# Side-chain variation at the interface between a nanobody and a bacterial pyrophosphokinase

The surface covered by the nanobody on bacterial 2-amino-4-hydroxy-6-hydroxymethyldihydropteridine pyrophosphokinase, an enzyme of folate synthesis, consisted mostly of loops, with contributions from neighbouring strands and helices. It mixed aromatic and aliphatic side chains with polar and charged groups. Structures and outcomes alike were computed rather than measured, each edit's effect being inferred from a model's assessment of the predicted interface.

Target sequence: MTALVTISLGSNINPEFNIRLAVDELKLQYGELIISPVYQTAAVGFDGEDFLNLVVSFNTLISVQDIAAKLKKIEDGIGRDRSQPRFSARAIDLDLLTYDQLVLDEPGVQVPRHEILQNAFVLKPLSDIQGSTCHPEQHKTYLQLWLEMEQHADRIELYEMSFD

Starting nanobody sequence: EVQLVESGGGLVQPGGSLRLSCAASGFTDFRYNPIGWVRRAPGKGEELVARIFPAFGFTSYADSVKGRFTISADISKNTAYLQMNSLRVEDTAVYYCARLEIDFSTRRILVYYWGQGTLVTVSS

The two are predicted to dock like this:
Amino acid sequence: MTALVTISLGSNINPEFNIRLAVDELKLQYGELIISPVYQTAAVGFDGEDFLNLVVSFNTLISVQDIAAKLKKIEDGIGRDRSQPRFSARAIDLDLLTYDQLVLDEPGVQVPRHEILQNAFVLKPLSDIQGSTCHPEQHKTYLQLWLEMEQHADRIELYEMSFD
Amino acid sequence: EVQLVESGGGLVQPGGSLRLSCAASGFTDFRYNPIGWVRRAPGKGEELVARIFPAFGFTSYADSVKGRFTISADISKNTAYLQMNSLRVEDTAVYYCARLEIDFSTRRILVYYWGQGTLVTVSS
Repeated sequence: MTALVTISLGSNINPEFNIRLAVDELKLQYGELIISPVYQTAAVGFDGEDFLNLVVSFNTLISVQDIAAKLKKIEDGIGRDRSQPRFSARAIDLDLLTYDQLVLDEPGVQVPRHEILQNAFVLKPLSDIQGSTCHPEQHKTYLQLWLEMEQHADRIELYEMSFD
Repeated sequence: EVQLVESGGGLVQPGGSLRLSCAASGFTDFRYNPIGWVRRAPGKGEELVARIFPAFGFTSYADSVKGRFTISADISKNTAYLQMNSLRVEDTAVYYCARLEIDFSTRRILVYYWGQGTLVTVSS
């Protein structure tokens, strides 16, 4: 039995380039991906620094712990050097959002990820590719959750970007 | 201890050019730390005008300065530069070199270390 996995991607440092690099690495690791539309948001407090965000999904036999560990390694490979305490800049942010219907909250692994219910830039792209899937704890589909959040969420903009 | 020392400010006429320097020390590895230039004009908030990730040469600019300012880094000297061309009166500000951090969950750009600042005055 494979597990359906969803992963959030985000970047604010040369974001088109770094998102493509991350998507290519995820394809190498996990095979064919379902890739959401990309969304653009402004950074809070500073002008001219936009974020790009998307969600991908795939099926795998790999454990949730091994996926979480691999995502950490991929992030480190793009934005490496963790020698300075507390102050590290990543070129890419990769978050494991869901692993089938698993509910797990332990150090290094949180599924379903809390940000799904908090951030439009996570929930919208997730609902675009997994809209009919239920959240394991809310017992609502991601489309239903998005329609509820949309009423008061900050605006996000579709960003034109292809992966072929 | 991380230190950032700015230099190169001064008085210049509109349309002129200045080059700011930021000498960094105390980083374990300058290559992997985003460096930015933040300016503060009288009565205005802080504006991140340019940012560079030295290891990869990734740069970004505020819309207000795009096409006029160029950020660069010399890794061998642990120094970042801001070349400011076609200066305008509204570019008058104290310019700070800063080490940046990105908080992806809040989408905030955080400034953790500031230099002393260097004054740029653009007036005819």

Residues were numbered sequentially along each chain, not by an antibody scheme. In the starting model, the binder's CDR1 lay against target Arg80, Asp81 and Ala89, and CDR2 met the stretch from target Asn12 to Asn18. CDR3 spread across target Phe51, the strand bearing Gly10 and the loop bearing Val44 and Phe46. Each variant was compared with the parent sequence, meaning the best design up to that point.

## Tyrosine in place of Thr28 and isoleucine in place of Arg107

Predicted affinity was lower with tyrosine in place of Thr28 and isoleucine in place of Arg107. In the parent, binder Thr28 only grazed the target, whereas Arg107 in CDR3 hydrogen-bonded to target Thr41 and the Val44 backbone, lay against Phe51 and Phe121, and formed a salt bridge with Asp154. Isoleucine cannot make side-chain hydrogen bonds, which may have mattered, but the variant could not be placed reliably and the edits could not be separated.

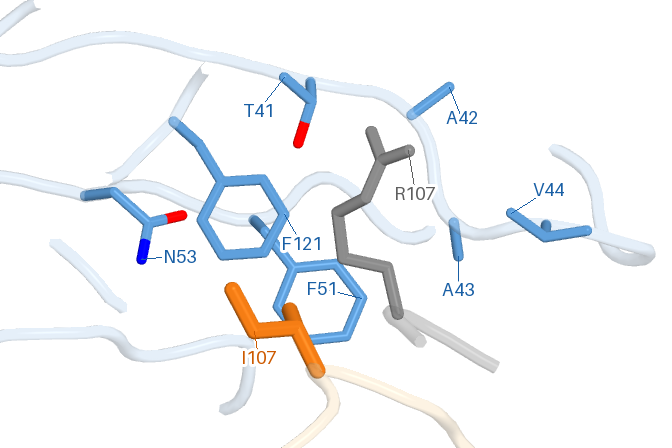
Isoleucine in place of Arg107, laid onto the parent's pose near target Thr41, Phe51 and Phe121, with the old side chain gray, the new one orange and target residues blue. Dashes in these pictures mark polar contacts in a single prediction; the discussion ignores those that don't recur across predictions.

## Leucine in place of Ile109

Leucine in place of Ile109 was expected to reduce affinity. This CDR3 isoleucine had rested on target Ala43 and Phe46, and with leucine the model found no dependable binding arrangement. Since the side chains are equal in size and similarly hydrophobic, the position of the branch probably mattered, either for fit or for the conformation of CDR3.

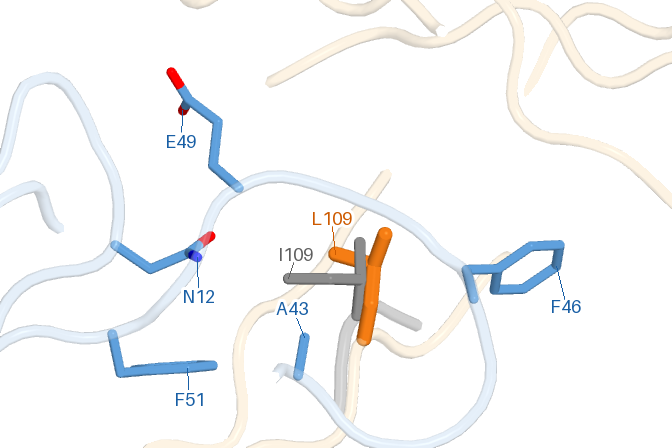
Leucine in place of Ile109, with target Ala43, Phe46 and Phe51.

## Glutamine in place of Arg107

With glutamine in place of Arg107, computed binding went up, and this variant became the parent sequence. Glutamine kept the hydrogen bond to target Thr41, the backbone pairing with Val44 and the packing against Phe51 and Phe121. The salt bridge to target Asp154 disappeared, while binder Ser105 gained a backbone hydrogen bond to target Asn119. Positive charge thus appeared dispensable, and a neutral amide may have been easier to accommodate beside aromatic rings.

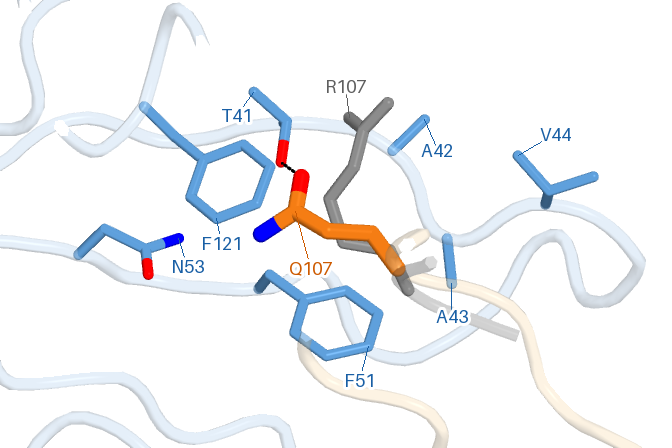
Glutamine in place of Arg107, with target Thr41, Val44, Phe51 and Phe121.

## Phenylalanine in place of Thr28 and histidine in place of Phe104

Combining phenylalanine in place of Thr28 with histidine in place of Phe104 gave much lower predicted affinity. Binder Thr28 had no stable contact in the parent, but Phe104 in CDR3 sat among target Gly10, Ser11, Phe51, Arg90 and Asp93. No trustworthy pose emerged for the variant. A smaller, more polar ring at that site was the likelier cause, although it was not tested alone.

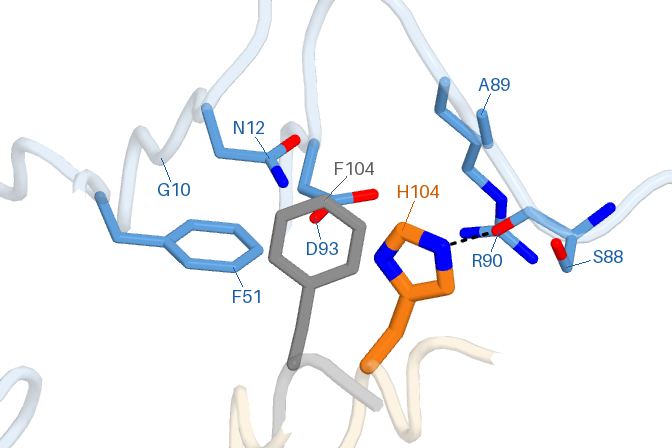
Histidine in place of Phe104, with target Gly10, Phe51, Arg90 and Asp93.

## Alanine in place of Pro34 and aspartate in place of Tyr112

Alanine in place of Pro34, together with aspartate in place of Tyr112, was expected to enhance affinity greatly, and both edits were carried forward. Binder Pro34 had packed against target Ala89, which alanine only brushed. Binder Tyr112 had no persistent contact in this parent, and aspartate scarcely reached target Phe87. Elsewhere, binder Thr28 gained a hydrogen bond to target Ser83 and binder Phe53 met target Ala91, while binder Phe56 left target Gly79.

These modest changes did not explain so large a gain. Removing proline may have freed the CDR1 backbone, but neither edit could be credited individually.

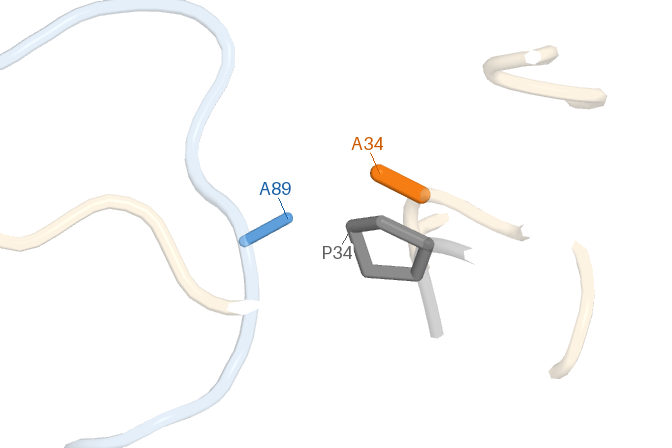
Alanine in place of Pro34, beside target Ala89.

## Glycine in place of Arg31

Computed binding went down with glycine in place of Arg31. Neither residue held a lasting contact with the target, yet binder Thr28 lost hydrogen bonds to target Ser83 and Gln84, and binder Tyr32 lost its packing against target Gly79. Glycine allows more backbone freedom, so the edit may have loosened CDR1 and displaced its neighbours.

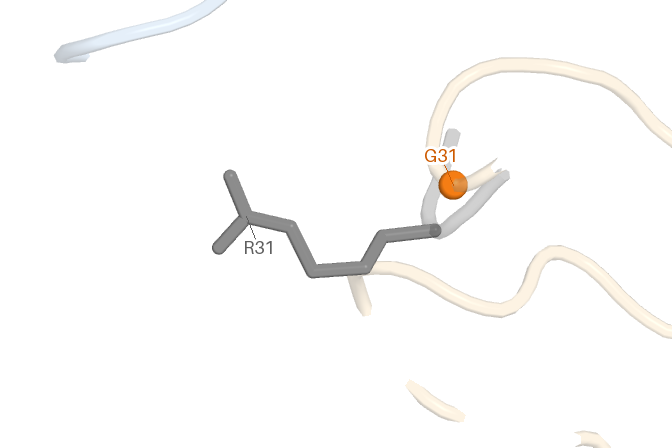
Glycine in place of Arg31, with no target residue near enough to be drawn.

## Serine in place of Phe27

Serine in place of Phe27 lowered predicted affinity sharply. The phenylalanine had only skimmed target Gln84, and serine made no consistent contact, but the binder shifted on the target. Binder Phe56 now met target Phe87 and Ala91, and binder Glu101 formed a salt bridge with target Arg90, while CDR1 lost contacts with target Gly79, Ser83 and Gln84. An aromatic residue here commonly supports CDR1 from within the nanobody, and loss of that support may have outweighed the new contacts.

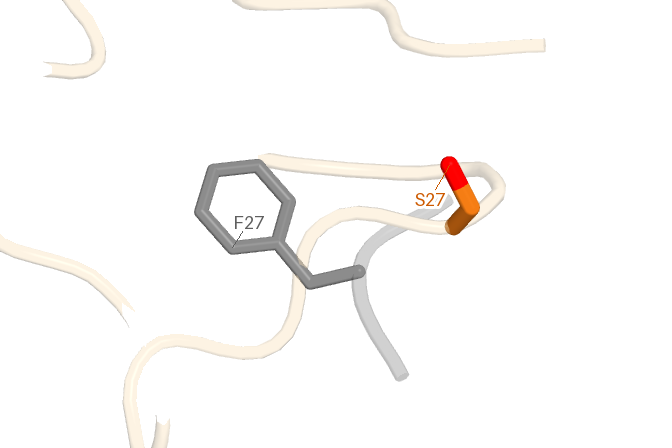
Serine in place of Phe27, with the old binder laid onto the new pose and no target residue near enough to be drawn.

## Glutamine in place of Arg51 and phenylalanine in place of Ile102

Predicted affinity was far lower for the variant with glutamine in place of Arg51 and phenylalanine in place of Ile102. Binder Arg51, in CDR2, had hydrogen-bonded to the side chain and backbone of target Asn12 and paired with the charge of Glu49. Glutamine made only a glancing contact with target Ile13. In CDR3, phenylalanine retained the isoleucine's contacts with target Asn12 and Ile13 but lost target Phe51, despite its greater size. Either the broken polar network or the altered packing could have been responsible.

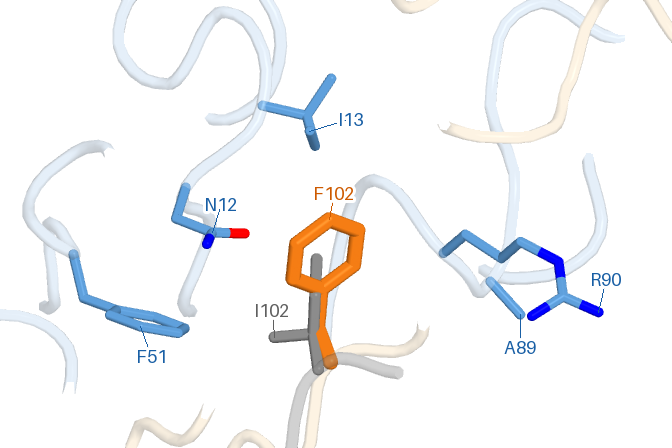
Phenylalanine in place of Ile102, with target Asn12, Ile13 and Phe51.

## Leucine in place of Ala34

Leucine in place of Ala34 raised predicted affinity and entered the parent sequence. Where alanine had hardly reached target Ala89, leucine packed against both Ala89 and Ile13, and binder Ile109 also gained contact with target Phe51. The longer side chain plausibly filled a hydrophobic gap between target loops. The gain came despite losses that included the salt bridge from binder Arg51 to target Glu49 and the hydrogen bond from binder Thr28 to target Ser83.

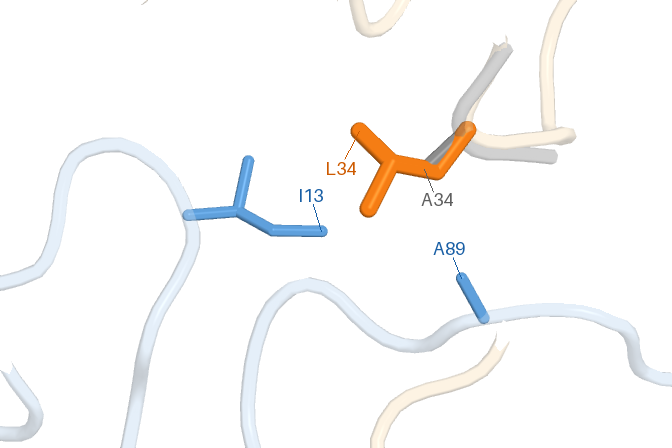
Leucine in place of Ala34, with target Ile13 and Ala89.

## Leucine in place of Phe104

Computed binding fell steeply with leucine in place of Phe104. Leucine still touched target Phe51 and Asp93 but no longer reached Gly10, Ser11 or Arg90, and binder Ile109 lost contact with target Phe51. As a lone edit, this indicated that hydrophobicity was insufficient here, and that the site probably favored the breadth and flatness of a phenyl ring.

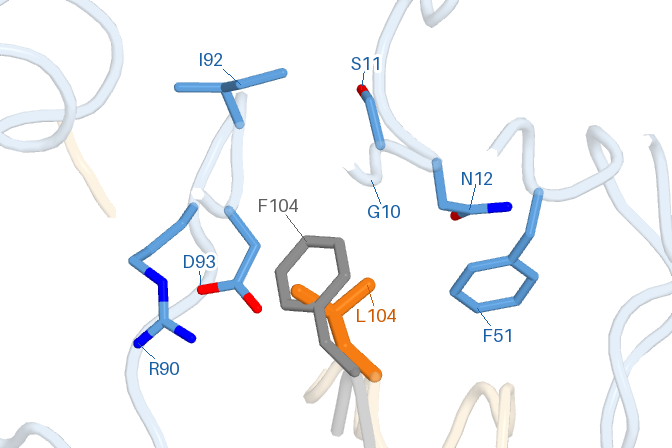
Leucine in place of Phe104, with target Gly10, Ser11, Phe51, Arg90 and Asp93.

## Serine in place of Thr28

Serine in place of Thr28 left predicted affinity essentially unchanged, so the parent sequence was retained. Threonine had made marginal contact with target Ser83, whereas serine hydrogen-bonded to Asp81 and Ser83. Such bonds may have offered little net benefit because they replaced similar bonds to water.

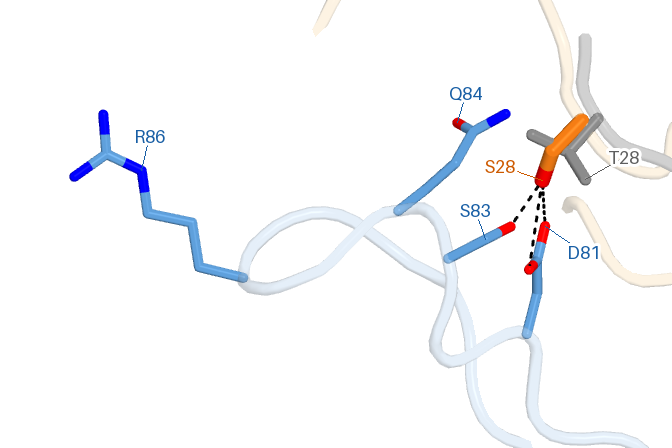
Serine in place of Thr28, with target Asp81, Ser83 and Gln84.

## Glycine in place of Ile102 and methionine in place of Phe104

Glycine in place of Ile102 and methionine in place of Phe104 were together expected to reduce affinity greatly. The original side chains had jointly covered target Gly10 through Ile13, and both had touched target Phe51. The variant's pose was too uncertain for contacts to be assigned. Removing one side chain and exchanging a rigid ring for a flexible chain probably deprived CDR3 of both packing and shape.

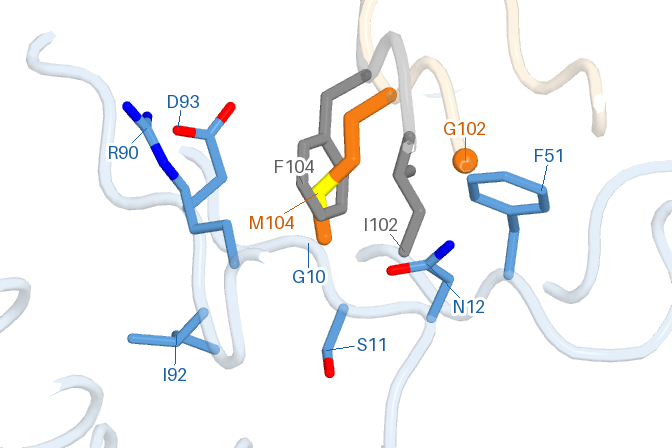
Methionine in place of Phe104 and glycine in place of Ile102, with target Gly10, Asn12, Phe51 and Arg90.

## Isoleucine in place of Leu34

With isoleucine in place of Leu34, predicted affinity was lower. Both isomers packed against target Ile13 and Ala89. Binder Arg51 regained its salt bridge to target Glu49 and binder Phe53 met target Arg90 and Ala91, but binder Ile109 lost target Phe51. The local contacts did not account for the decline, although branching nearer the backbone may have subtly changed how the binder was seated.

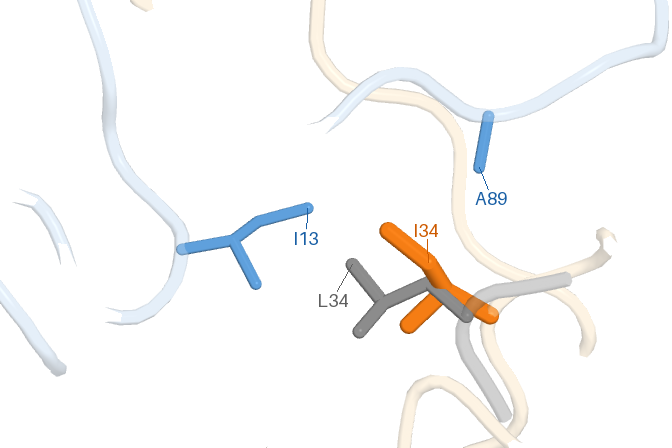
Isoleucine in place of Leu34, with target Ile13 and Ala89.

## Methionine in place of Phe104 and arginine in place of Gln107

Methionine in place of Phe104, paired with arginine in place of Gln107, sent computed binding far down. Methionine preserved most of the ring's contacts but lost target Arg90. Arginine made the same contacts as glutamine, without its former salt bridge to target Asp154. Binder Ser105 lost its bond to target Asn119, and binder Leu34 and Ile109 parted from target Ile13 and Phe51, respectively. Given the earlier single edits at these positions, both changes probably contributed.

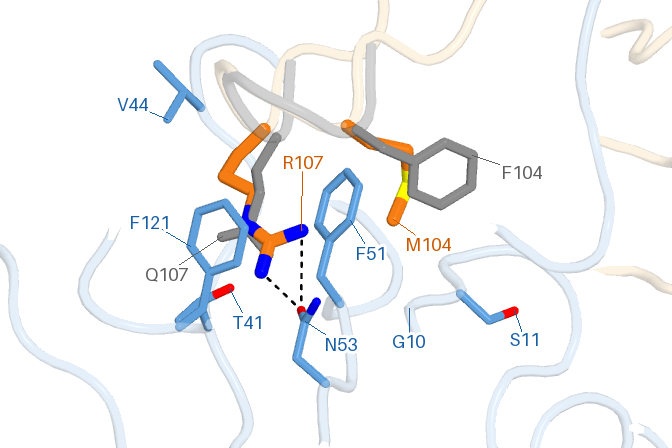
Arginine in place of Gln107 and methionine in place of Phe104, with target Gly10, Thr41, Phe51 and Phe121.

## Tyrosine in place of Thr28

Computed binding stayed about level with tyrosine in place of Thr28, and the edit was not kept. Threonine's faint contact with target Ser83 gave way to no regular contact at all. This tolerance suggested that isoleucine at binder position 107 had been the costly edit in the first variant, although the parent sequences differed.

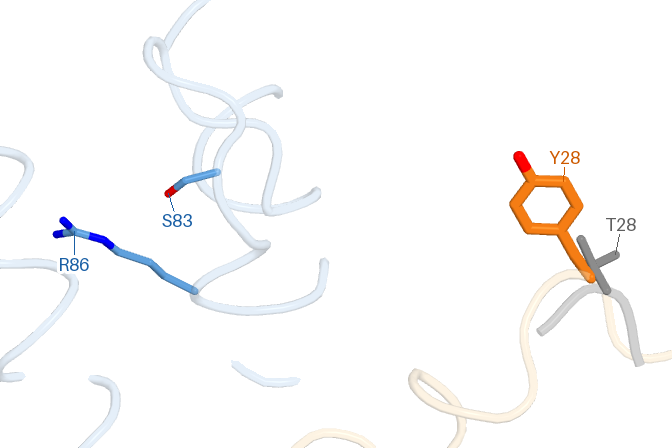
Tyrosine in place of Thr28, with target Ser83 and Arg86.

## Leucine in place of Ser105 and valine in place of Gln107

Leucine in place of Ser105, with valine in place of Gln107, was expected to reduce affinity. Leucine kept the backbone hydrogen bond to target Asn119 and added packing against Glu115. Valine maintained the backbone pairing with target Val44 and touched Thr41, Phe51 and Phe121, but could not hydrogen-bond to Thr41. Binder Ile109 again lost target Phe51. The missing hydrogen bond was a plausible cause, consistent with the earlier isoleucine variant at position 107, though neither tested it in isolation.

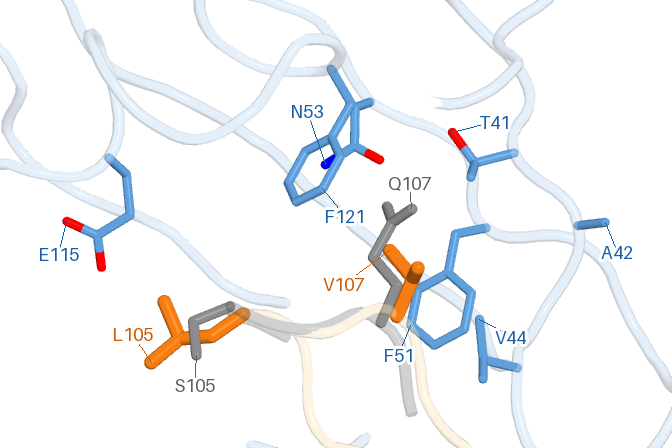
Valine in place of Gln107 and leucine in place of Ser105, with target Thr41, Val44, Glu115 and Phe121.

## Proline in place of Phe104 and tryptophan in place of Asp112

Predicted affinity was much lower with proline in place of Phe104 and tryptophan in place of Asp112. The model could not position this variant with confidence. Binder Asp112 had no sustained target contact in the parent, whereas proline removed the ring lying against target Gly10, Phe51 and Arg90 and would also constrain the CDR3 backbone. Proline was the more likely cause, but an effect of tryptophan could not be excluded.

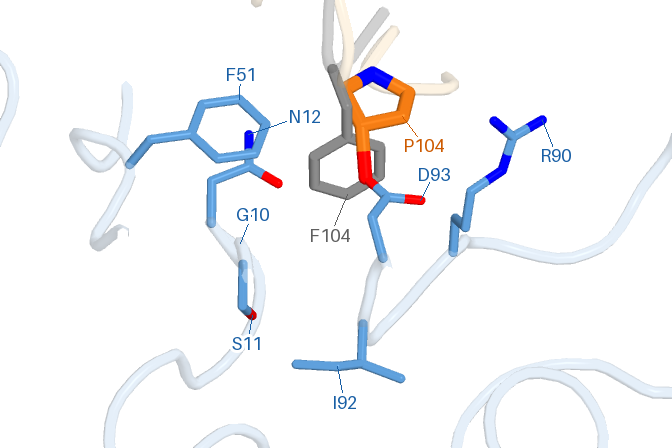
Proline in place of Phe104, with target Gly10, Phe51, Arg90 and Asp93.

## Leucine, glutamine and aspartate in place of Pro34, Arg107 and Tyr112

The best design overall carried leucine in place of Pro34, glutamine in place of Arg107 and aspartate in place of Tyr112. Its predicted affinity was far higher than that of the starting nanobody, and its interface was modelled with confidence.

Final nanobody sequence: EVQLVESGGGLVQPGGSLRLSCAASGFTDFRYNLIGWVRRAPGKGEELVARIFPAFGFTSYADSVKGRFTISADISKNTAYLQMNSLRVEDTAVYYCARLEIDFSTQRILVDYWGQGTLVTVSS

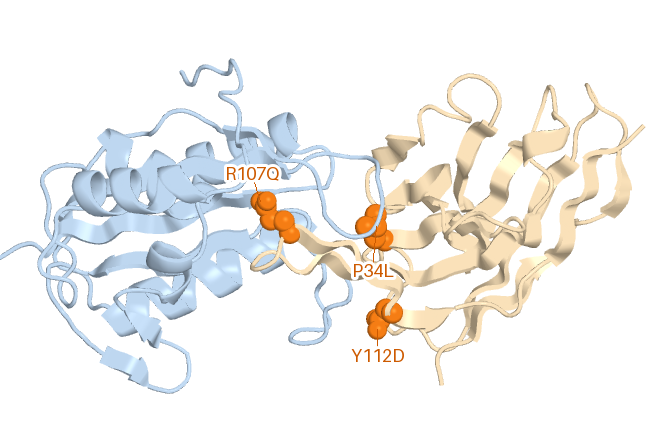
The whole final complex, with the target pale blue, the binder pale orange and the side chains that differ from the start shown as orange spheres.

## What the predictions favored at this surface

The predictions favored a closely fitted hydrophobic CDR3 around target Phe51, formed by binder Ile102, Phe104 and Ile109. Position 104 called for phenylalanine, since every variant that replaced it fared far worse, and position 109 preferred isoleucine even to leucine. Variants lacking Ile102 also did poorly, though always with a second edit. At binder position 107, the preferred residue was neutral glutamine, able to hydrogen-bond to target Thr41 while lying against aromatic rings.

Around this core, leucine at binder position 34 bridged target Ile13 and Ala89 and was favored over alanine or isoleucine. The best model also retained hydrogen bonds from binder Arg51 to target Asn12, packing of binder Phe53 and Phe58 against target Ile13, and a cover of binder Val38, Leu48, Ile109 and Val111 over target Phe46. Binder Asp112 accompanied a large predicted gain, but its own share remained unknown.

The predictions argued against stripping binder Phe27 or Arg31 down to small residues, although neither made much direct contact, whereas position 28 accepted both serine and tyrosine. Extra salt bridges and peripheral hydrogen bonds did not reliably raise computed binding, and were a poor exchange for the fit of the hydrophobic core.